# A nanobody interface with a bacterial anti-sigma factor antagonist

Target, a bacterial anti-sigma factor antagonist or one domain of it: MASDVTRFNIQTIDGVTIAKFIDNRILDEATIQVIGEQMYRLVDDHGLRKVVLDFESVEHLSSAALGKLINMKKKMDAAGGQLAMCSLRSELLKIFKVTKLTKVFDIHASVEKALKGF

Starting nanobody (VHH): EVQLVESGGGLVQAGGSLRLSCAASGFTVSSYVMYWYRQAPGKQRVVVASISKKGSILYSNSVKGRFTISRDNAKNTVYLQMNSLKPEDTAVYYCAREAVRGGKGVDHWGQGTQVTVSS

Predicted complex (target, then binder):
Amino acid sequence: MASDVTRFNIQTIDGVTIAKFIDNRILDEATIQVIGEQMYRLVDDHGLRKVVLDFESVEHLSSAALGKLINMKKKMDAAGGQLAMCSLRSELLKIFKVTKLTKVFDIHASVEKALKGF
Amino acid sequence: EVQLVESGGGLVQAGGSLRLSCAASGFTVSSYVMYWYRQAPGKQRVVVASISKKGSILYSNSVKGRFTISRDNAKNTVYLQMNSLKPEDTAVYYCAREAVRGGKGVDHWGQGTQVTVSS
Repeated sequence: MASDVTRFNIQTIDGVTIAKFIDNRILDEATIQVIGEQMYRLVDDHGLRKVVLDFESVEHLSSAALGKLINMKKKMDAAGGQLAMCSLRSELLKIFKVTKLTKVFDIHASVEKALKGF
Repeated sequence: EVQLVESGGGLVQAGGSLRLSCAASGFTVSSYVMYWYRQAPGKQRVVVASISKKGSILYSNSVKGRFTISRDNAKNTVYLQMNSLKPEDTAVYYCAREAVRGGKGVDHWGQGTQVTVSS
């Protein structure tokens, strides 16, 4: 049986799941829906409660994808879990700043720095 | 009392196969997310695979395409079929059950079964 979170590379560090986006461009509606659904499965289906989303490979991210991230945060909070993000390029981080999402998300420069908060 | 008992580990040459079993008692395996973890010498336990209540499956990247998790509800048992084994797969393998509350991840572990892959 194939994994049902194929749009992410999954590893565990210190009991924390690092879900690294594979896609470089998260722009079109179909891609955003698939990635969002797979991201939600980490908590909804697989019971993961300590998650870091790693954006190292992500070059482009539309504002429509931000809604999926907000919903992921809500799901993690409802499950009693903890969500962090890391490795956002400066161009993408500006989007989070303009939309005030740096106040919503726990954002770090690297996986290592994100792990310190767990 | 909840118990998880792993079996099927052993010594195998690189390229070989093993099937691990996790016999559960005190609960129904299909009512929980079930995991296989492994712990290599000097390393922390890391997730290898999980199977959700509804049968959705997740694998870590290091084992995709080589390992298969499955579940037999009639026997209340979870399996890990391990093919194309590499020396890097050498570890103690643990069956684990999701924690029900409190964001804890895992609330029960088996005793573990050793897998040793020789080159």

The site centred on target Asp45 and His46, both in a helix. Binder Val33 lay against His46, while Tyr35 hydrogen-bonded to its backbone and Ser50 to its side chain. Binder Ser52 and Lys54 met Asp45, the lysine through a salt bridge. Alongside, framework residues Gln44, Val46 and Asn61 followed the target from Asn9 to Asp14.

Numbering is sequential along each chain and follows no antibody scheme. All structures and binding effects described here were predicted by computation, not measured. Each round was compared with its parent sequence, the best design up to that point.

## CDR2 and the base of CDR3

Round 1 changed binder Ile57 to Leu and Glu98 to Asn. Ile57 had contacted target Met1 and shared a backbone hydrogen bond with Asp4, while Glu98 had grazed target Gly47. The pair ranked higher and was carried forward. Both new residues lightly touched target His46, Asn98 still grazed Gly47, and several contacts with the target's N terminus disappeared. Binder Tyr35 and Leu58 gained contacts with target Leu48 and Leu42, respectively. Closer hydrophobic packing around the helix may explain the gain, but neither replacement could be credited alone.

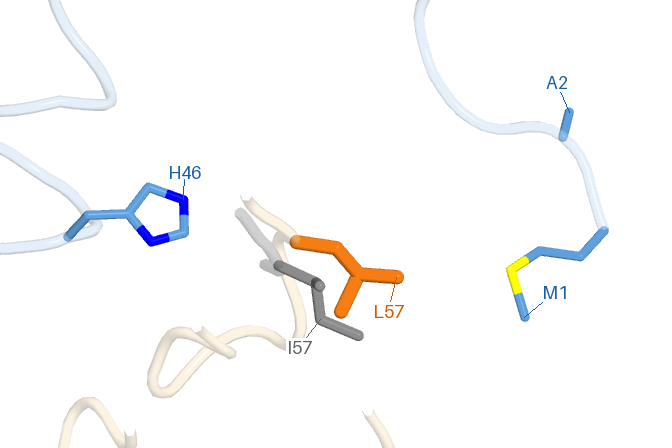
Ile57 to Leu, with the old side chain in gray, the new one in orange, and target Met1, Ala2 and His46 in blue. The close-ups each come from a single predicted structure, whose polar contacts are dashed; only those that persist from model to model count as bonds in the text.

Round 2 changed binder Leu58, which rested against target Leu42 and His46, to Tyr. The variant was far inferior by the score, and the parent sequence was kept. No reliable binding arrangement emerged, perhaps because the large, polar-tipped ring did not fit a space suited to leucine.

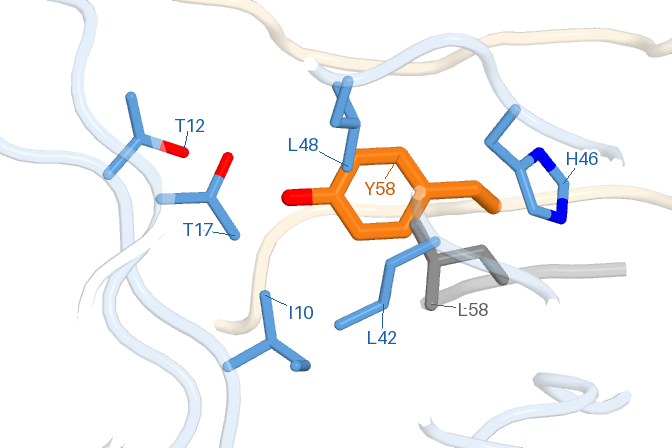
Leu58 to Tyr, among target residues including Ile10, Leu42, His46 and Leu48.

Round 3 combined Leu57 to Ile with Leu58 to Phe. The first leucine had only brushed target His46, whereas the second lay against Leu42 and His46. This design ranked far lower and was dropped. It could not be placed confidently on the target. Phenylalanine lacks tyrosine's hydroxyl, so ring bulk at position 58 was a plausible common cause, although Ile57 may have contributed.

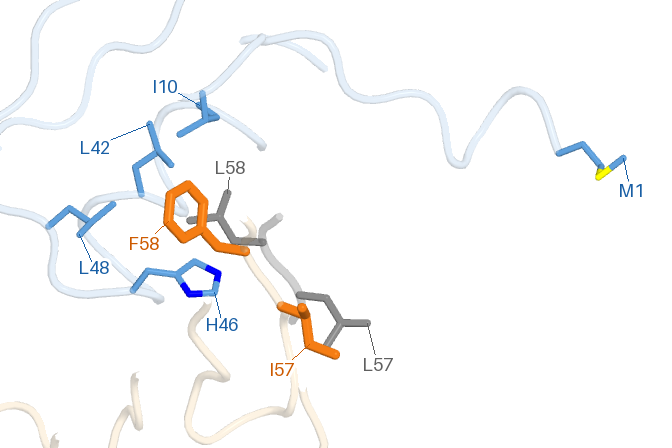
Leu58 to Phe and Leu57 to Ile, with target Met1, Ile10, Leu42, His46 and Leu48.

In round 4, the replacement was Ser52 to Lys, at a binder position touching target Asp45. It ranked far below the parent sequence and was discarded. The modelled complex was uncertain. Although lysine could in principle pair with aspartate, its length probably exceeded the room available.

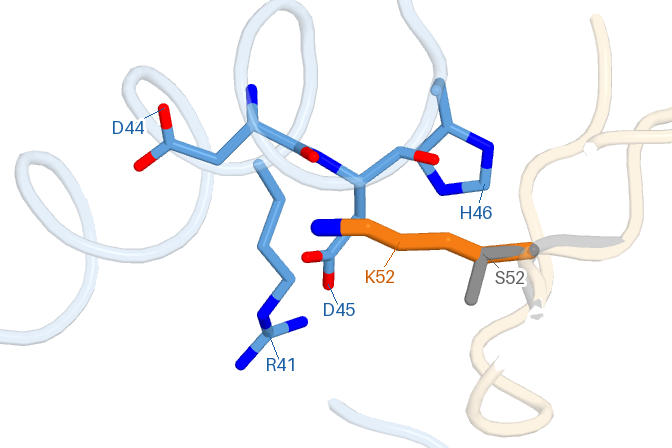
Ser52 to Lys, laid onto the parent's pose beside target Arg41, Asp44, Asp45 and His46.

Round 5 changed Ser56 to Tyr, at another binder position in contact with target Asp45. Far superior by the score, this design became the parent sequence. Tyr56 kept the Asp45 contact and also reached target Arg41. Those residues lie about one helical turn apart, and a broad ring probably covered both where serine was too short.

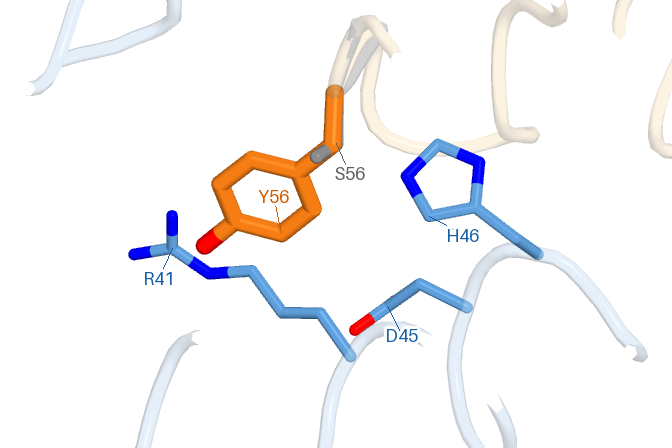
Ser56 to Tyr, with target Arg41, Asp45 and His46.

## The rim and centre of the site

Round 6 paired Lys54 to Ala with Gly103 to Ala. By then binder Lys54 only grazed target Asp45, and Gly103 in CDR3 skimmed target Arg49 and Ala79. The variant ranked lower and was not kept. Ala54 had no consistent partner, while Ala103 met target Gly80. Binder Tyr56 and Leu57 gained contacts with target Asp4, but Leu58 lost target Ile10 and Lys64 lost target Thr6. This suggested a less favorable seating of CDR2, for which either replacement could have been responsible.

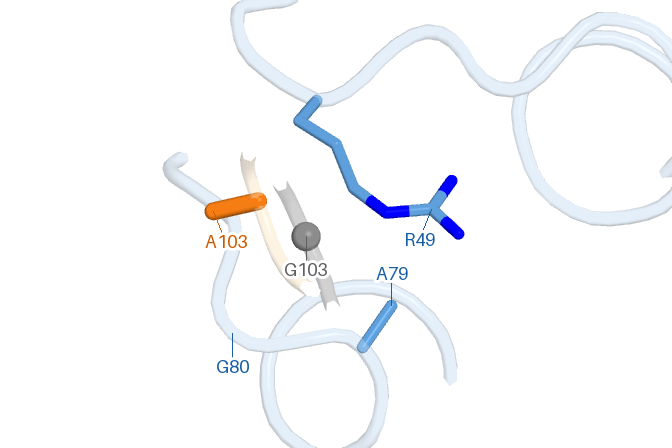
Gly103 to Ala, with target Arg49, Ala79 and Gly80.

Round 7 introduced Ser52 to His and Leu58 to His. The serine had adjoined target Asp45, and the leucine had nestled among target Ile10, Leu42 and His46. The result was far inferior by the score and was set aside. No dependable complex was predicted. Crowding at position 52 or added polarity at position 58 could each account for this.

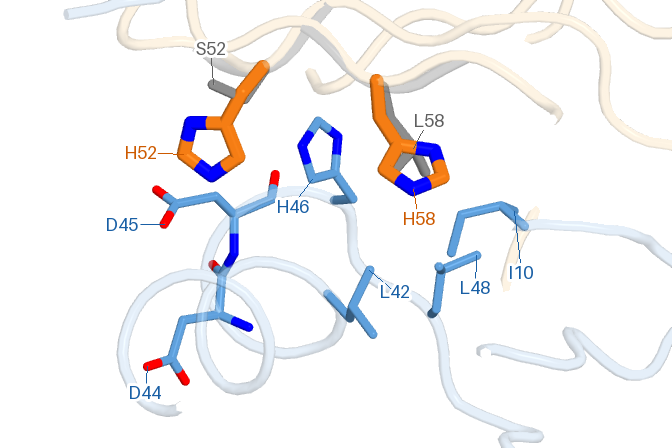
Leu58 to His and Ser52 to His, laid onto the parent's pose near target Ile10, Leu42, Asp45 and His46.

Round 8 changed Ser50 to Tyr and Ser52 to Tyr, replacing the binder residues that hydrogen-bonded to target His46 and touched Asp45, respectively. The parent sequence ranked far higher and stayed. The variant had no well-defined position on the target, plausibly because the rings obstructed the close approach that the serines allowed.

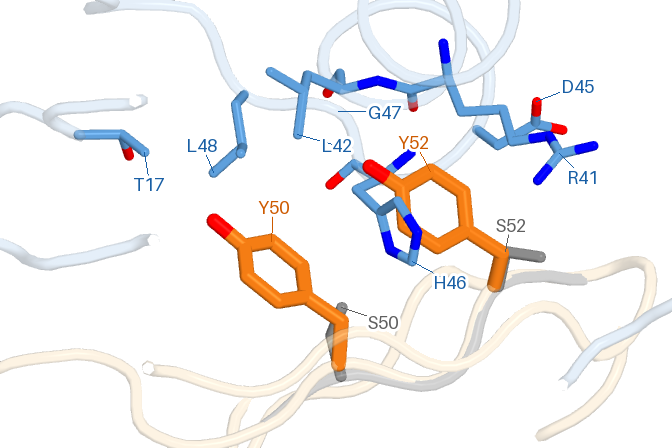
Ser50 to Tyr and Ser52 to Tyr, laid onto the parent's pose near target Leu42, Asp45, His46 and Leu48.

In round 9, Tyr56 to Ser accompanied Asn98 to Gly. Tyr56 had covered target Arg41 and Asp45, and Asn98 had brushed target His46 and Gly47. The design ranked far lower and was dropped. Ser56 touched Asp45 and hydrogen-bonded to His46 but missed Arg41, while Gly98 made no lasting contact. Binder Lys64 gained a hydrogen bond to target Thr6, but Val47 lost its backbone bond to target Thr12, and Leu58 lost target Ile10. Given round 5, removing the tyrosine probably explained much of the decline.

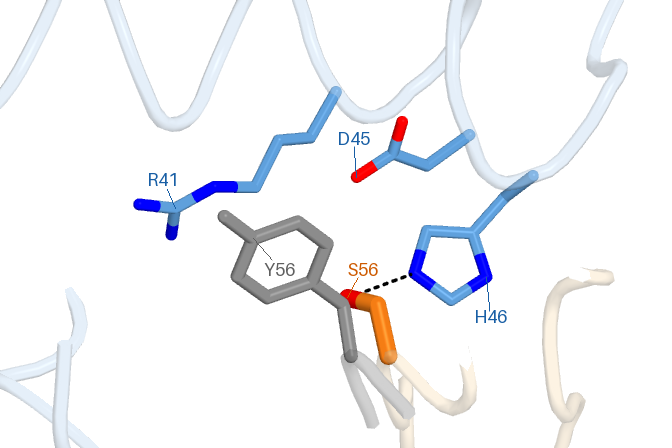
Tyr56 to Ser, with target Arg41, Asp45 and His46.

## CDR1 and the neighboring loops

Round 10 combined Val33 to Ile with Leu57 to Thr. Binder Val33 had rested on target His46, while Leu57 had made glancing contact with target Ala2 and His46. By the score the pair was far inferior, so neither was retained. Ile33 reached Asp45 as well as His46, Thr57 still grazed His46, and binder Val47 lost its backbone bond to target Thr12. Either extra bulk at position 33 or a polar, beta-branched residue at 57 may have shifted the binder.

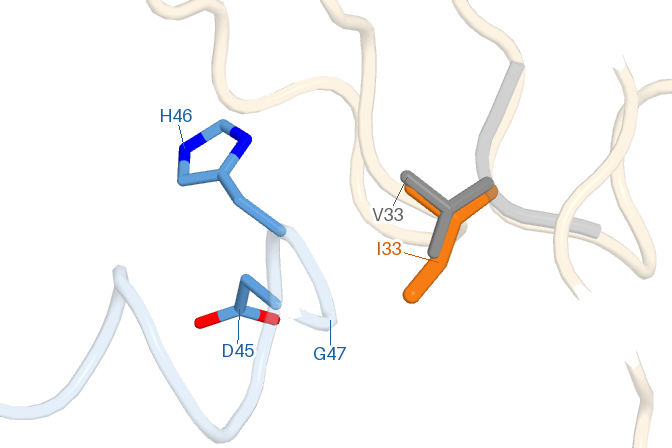
Val33 to Ile, with target Asp45, His46 and Gly47.

Round 11 changed Val33 to Asn alone, at the same contact with target His46. It ranked far lower, leaving the parent sequence in place. The binder's placement became unreliable, suggesting that this side of the histidine favored a nonpolar partner over an amide.

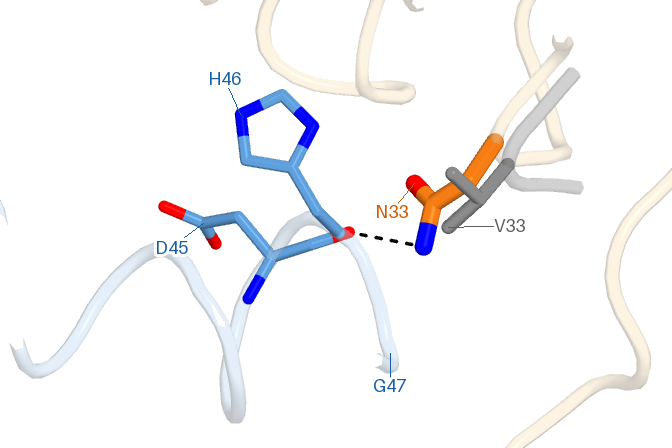
Val33 to Asn, with target Asp45, His46 and Gly47.

Round 12 changed Gly102 to Pro in CDR3, where the glycine had no persistent target contact. The variant ranked about level with the parent sequence and was not adopted. Pro102 lay against target Ala79, and the backbones of binder Arg101 and Gly103 formed hydrogen bonds with target Arg49 and Ala79, respectively. The contacts did not explain why these additions brought no gain.

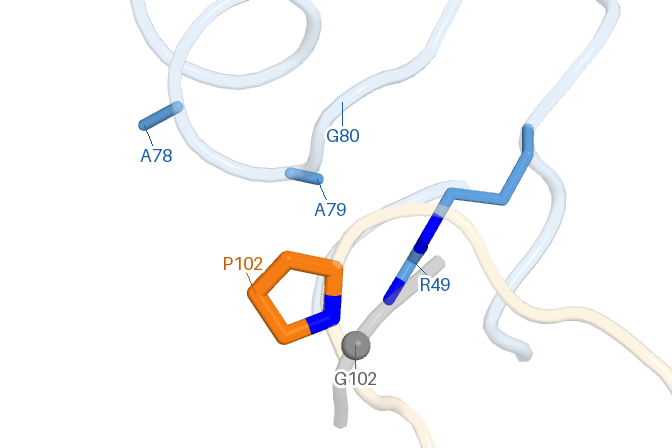
Gly102 to Pro, with target Arg49, Ala78, Ala79 and Gly80.

## Side chains facing target Asp45 and His46

Round 13 changed binder Ser50, a hydrogen-bond partner of target His46, to Pro. This was far inferior by the score and was discarded. No convincing arrangement of the chains was found. Proline lacks both the hydroxyl and a backbone NH, so it may have removed the bond to His46 and disturbed the binder's strand.

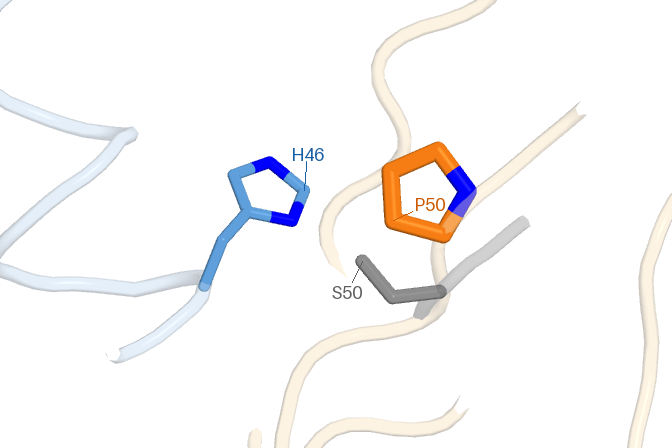
Ser50 to Pro, beside target His46.

Round 14 altered the same hydrogen-bonding position, with Ser50 to His. The variant ranked far below the parent sequence, which was retained. Its position on the target was unresolved. Because histidine can also form hydrogen bonds, the small size of serine appeared to matter as well.

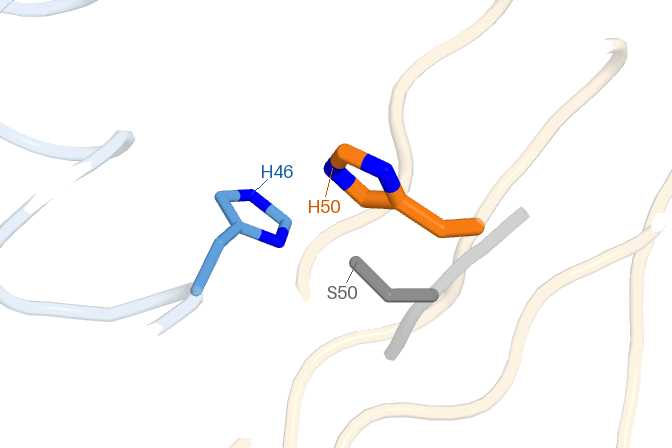
Ser50 to His, beside target His46.

Round 15 joined Ser52 to Phe with Tyr56 to Phe. Both old residues had touched target Asp45, and Tyr56 also Arg41. The combination ranked far lower and was dropped. It yielded no trustworthy complex, like every other variant that enlarged position 52. Crowding there seemed likely, although loss of the Tyr56 hydroxyl was not tested separately.

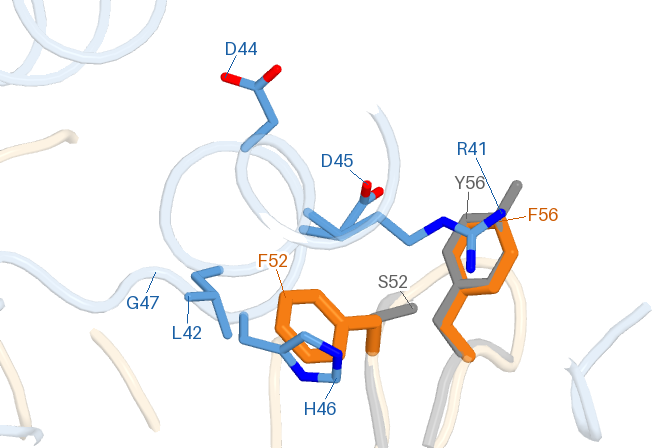
Tyr56 to Phe and Ser52 to Phe, laid onto the parent's pose near target Arg41, Asp44, Asp45 and His46.

Round 16 combined Leu57 to Thr with Asn98 to Gly. Both old residues had lightly touched target His46, with Leu57 also near Ala2 and Asn98 near Gly47. The design proved far inferior by the score and was not kept. Thr57 grazed His46, Gly98 had no regular partner, and the bond from binder Val47 to target Thr12 was lost. Such light contacts hardly explained so large a drop, so one or both residues may have supported loop shape.

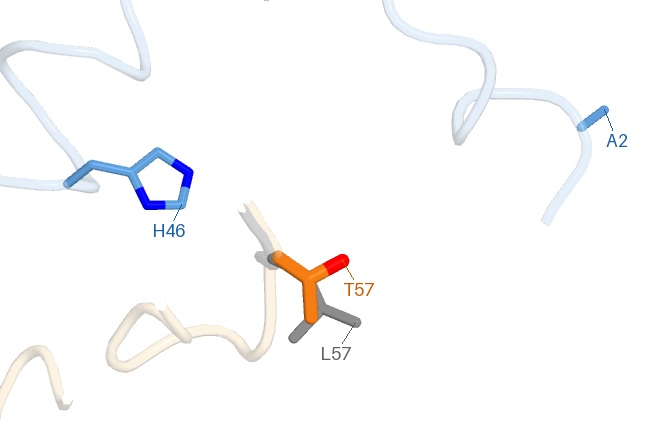
Leu57 to Thr, with target Ala2 and His46.

## Contacts across the three loops

Round 17 changed Val33 to Pro and Gly102 to Pro. The valine had lain against target His46, whereas the glycine had lacked a stable contact. The pair ranked higher and became the parent sequence. Pro33 kept the His46 contact, and Pro102 skimmed target Ala78 and Ala79. Binder Tyr35 now pressed against His46, Asn98 settled against target Gly47, and Gly103 shared a backbone hydrogen bond with Ala79. Since Pro102 alone had made little difference, the gain probably required Pro33, alone or in combination. Its compact, nonpolar ring may have steadied CDR1 against the histidine.

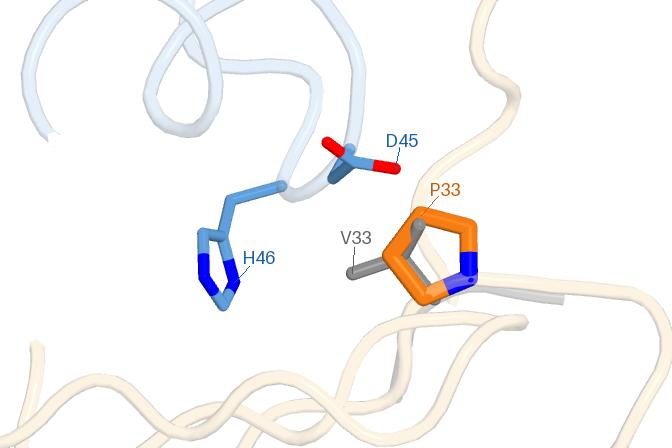
Val33 to Pro, with target Asp45 and His46.

Round 18 paired Leu58 to His with Asn98 to Phe. Leu58 had contacted target Ile10, Leu42 and His46, while Asn98 had touched target Gly47 and hydrogen-bonded to its backbone. The variant ranked far lower and was discarded. The binder adopted a different pose, with His58 lacking a consistent contact and Phe98 against target Asp77. Losing the hydrophobic anchor, the amide's hydrogen bond or both probably disfavored the earlier arrangement.

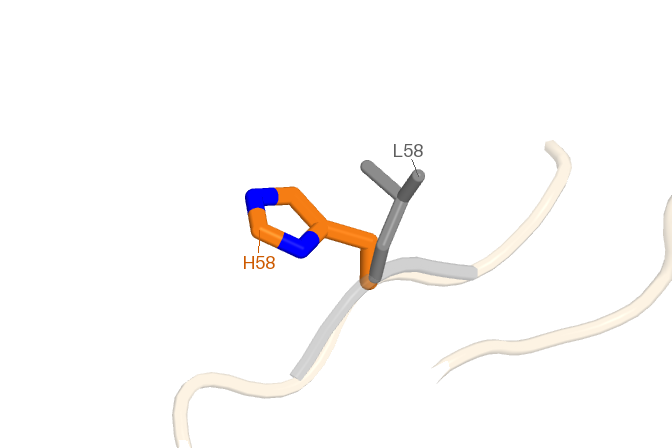
Leu58 to His, with the parent binder laid onto the new pose and no target residue near enough to be drawn.

Round 19 changed Tyr56 to Asn and Val100 to Arg. Tyr56 had spanned target Arg41 and Asp45, and Val100 in CDR3 had just reached target Arg49. Far inferior by the score, the design did not displace the parent sequence. Its binding mode could not be predicted with confidence. Loss of the ring was one possible cause, and repulsion between binder Arg100 and target Arg49 another.

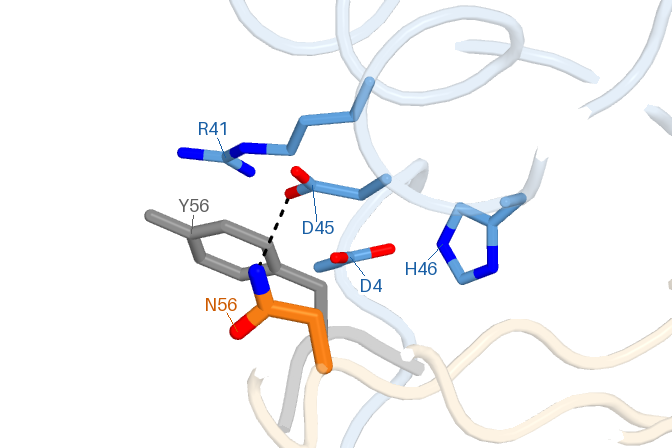
Tyr56 to Asn, with target Asp4, Arg41, Asp45 and His46.

## The interface as a whole

The best design overall came from round 17: EVQLVESGGGLVQAGGSLRLSCAASGFTVSSYPMYWYRQAPGKQRVVVASISKKGYLLYSNSVKGRFTISRDNAKNTVYLQMNSLKPEDTAVYYCARNAVRPGKGVDHWGQGTQVTVSS

It carried Val33 to Pro, Ser56 to Tyr, Ile57 to Leu, Glu98 to Asn and Gly102 to Pro. It ranked far higher than the starting nanobody, and its interface was predicted with confidence.

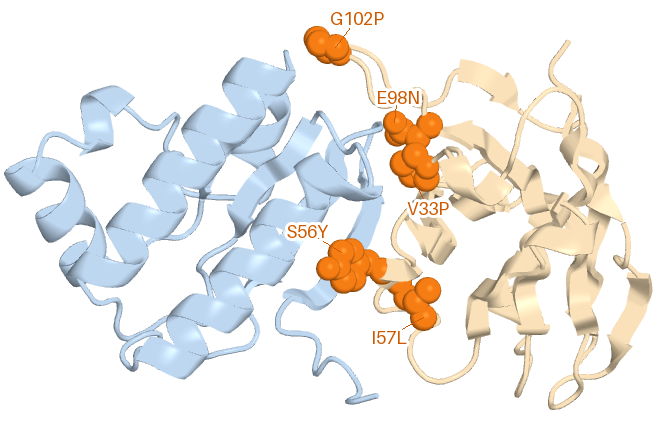
The final complex, with the target in pale blue, the binder in pale orange and the side chains that differ from the start as orange spheres.

The predictions favored a binder that closely surrounded target His46, with a compact nonpolar residue at position 33, preferably proline, hydrogen bonds from Tyr35 and Ser50, and an aliphatic Leu58 that also reached target Ile10 and Leu42. Beside target Asp45, they favored a small serine at position 52 but a tyrosine at 56 extending to target Arg41, the clearest gain from a single replacement. Binder Leu57 and Asn98 were favored together, though never isolated. Framework Gln44, Val46, Val47, Asn61 and Lys64 supported the modelled interface along target Asn9 to Asp14 and were not varied.

The predictions disfavored designs with larger residues at binder positions 50 or 52, proline at 50, aromatic rings at 58, asparagine at 33 or a small residue at 56. Combinations containing Thr57 or Gly98 also ranked far lower, and added CDR3 contact near target Ala79 brought no predicted benefit on its own.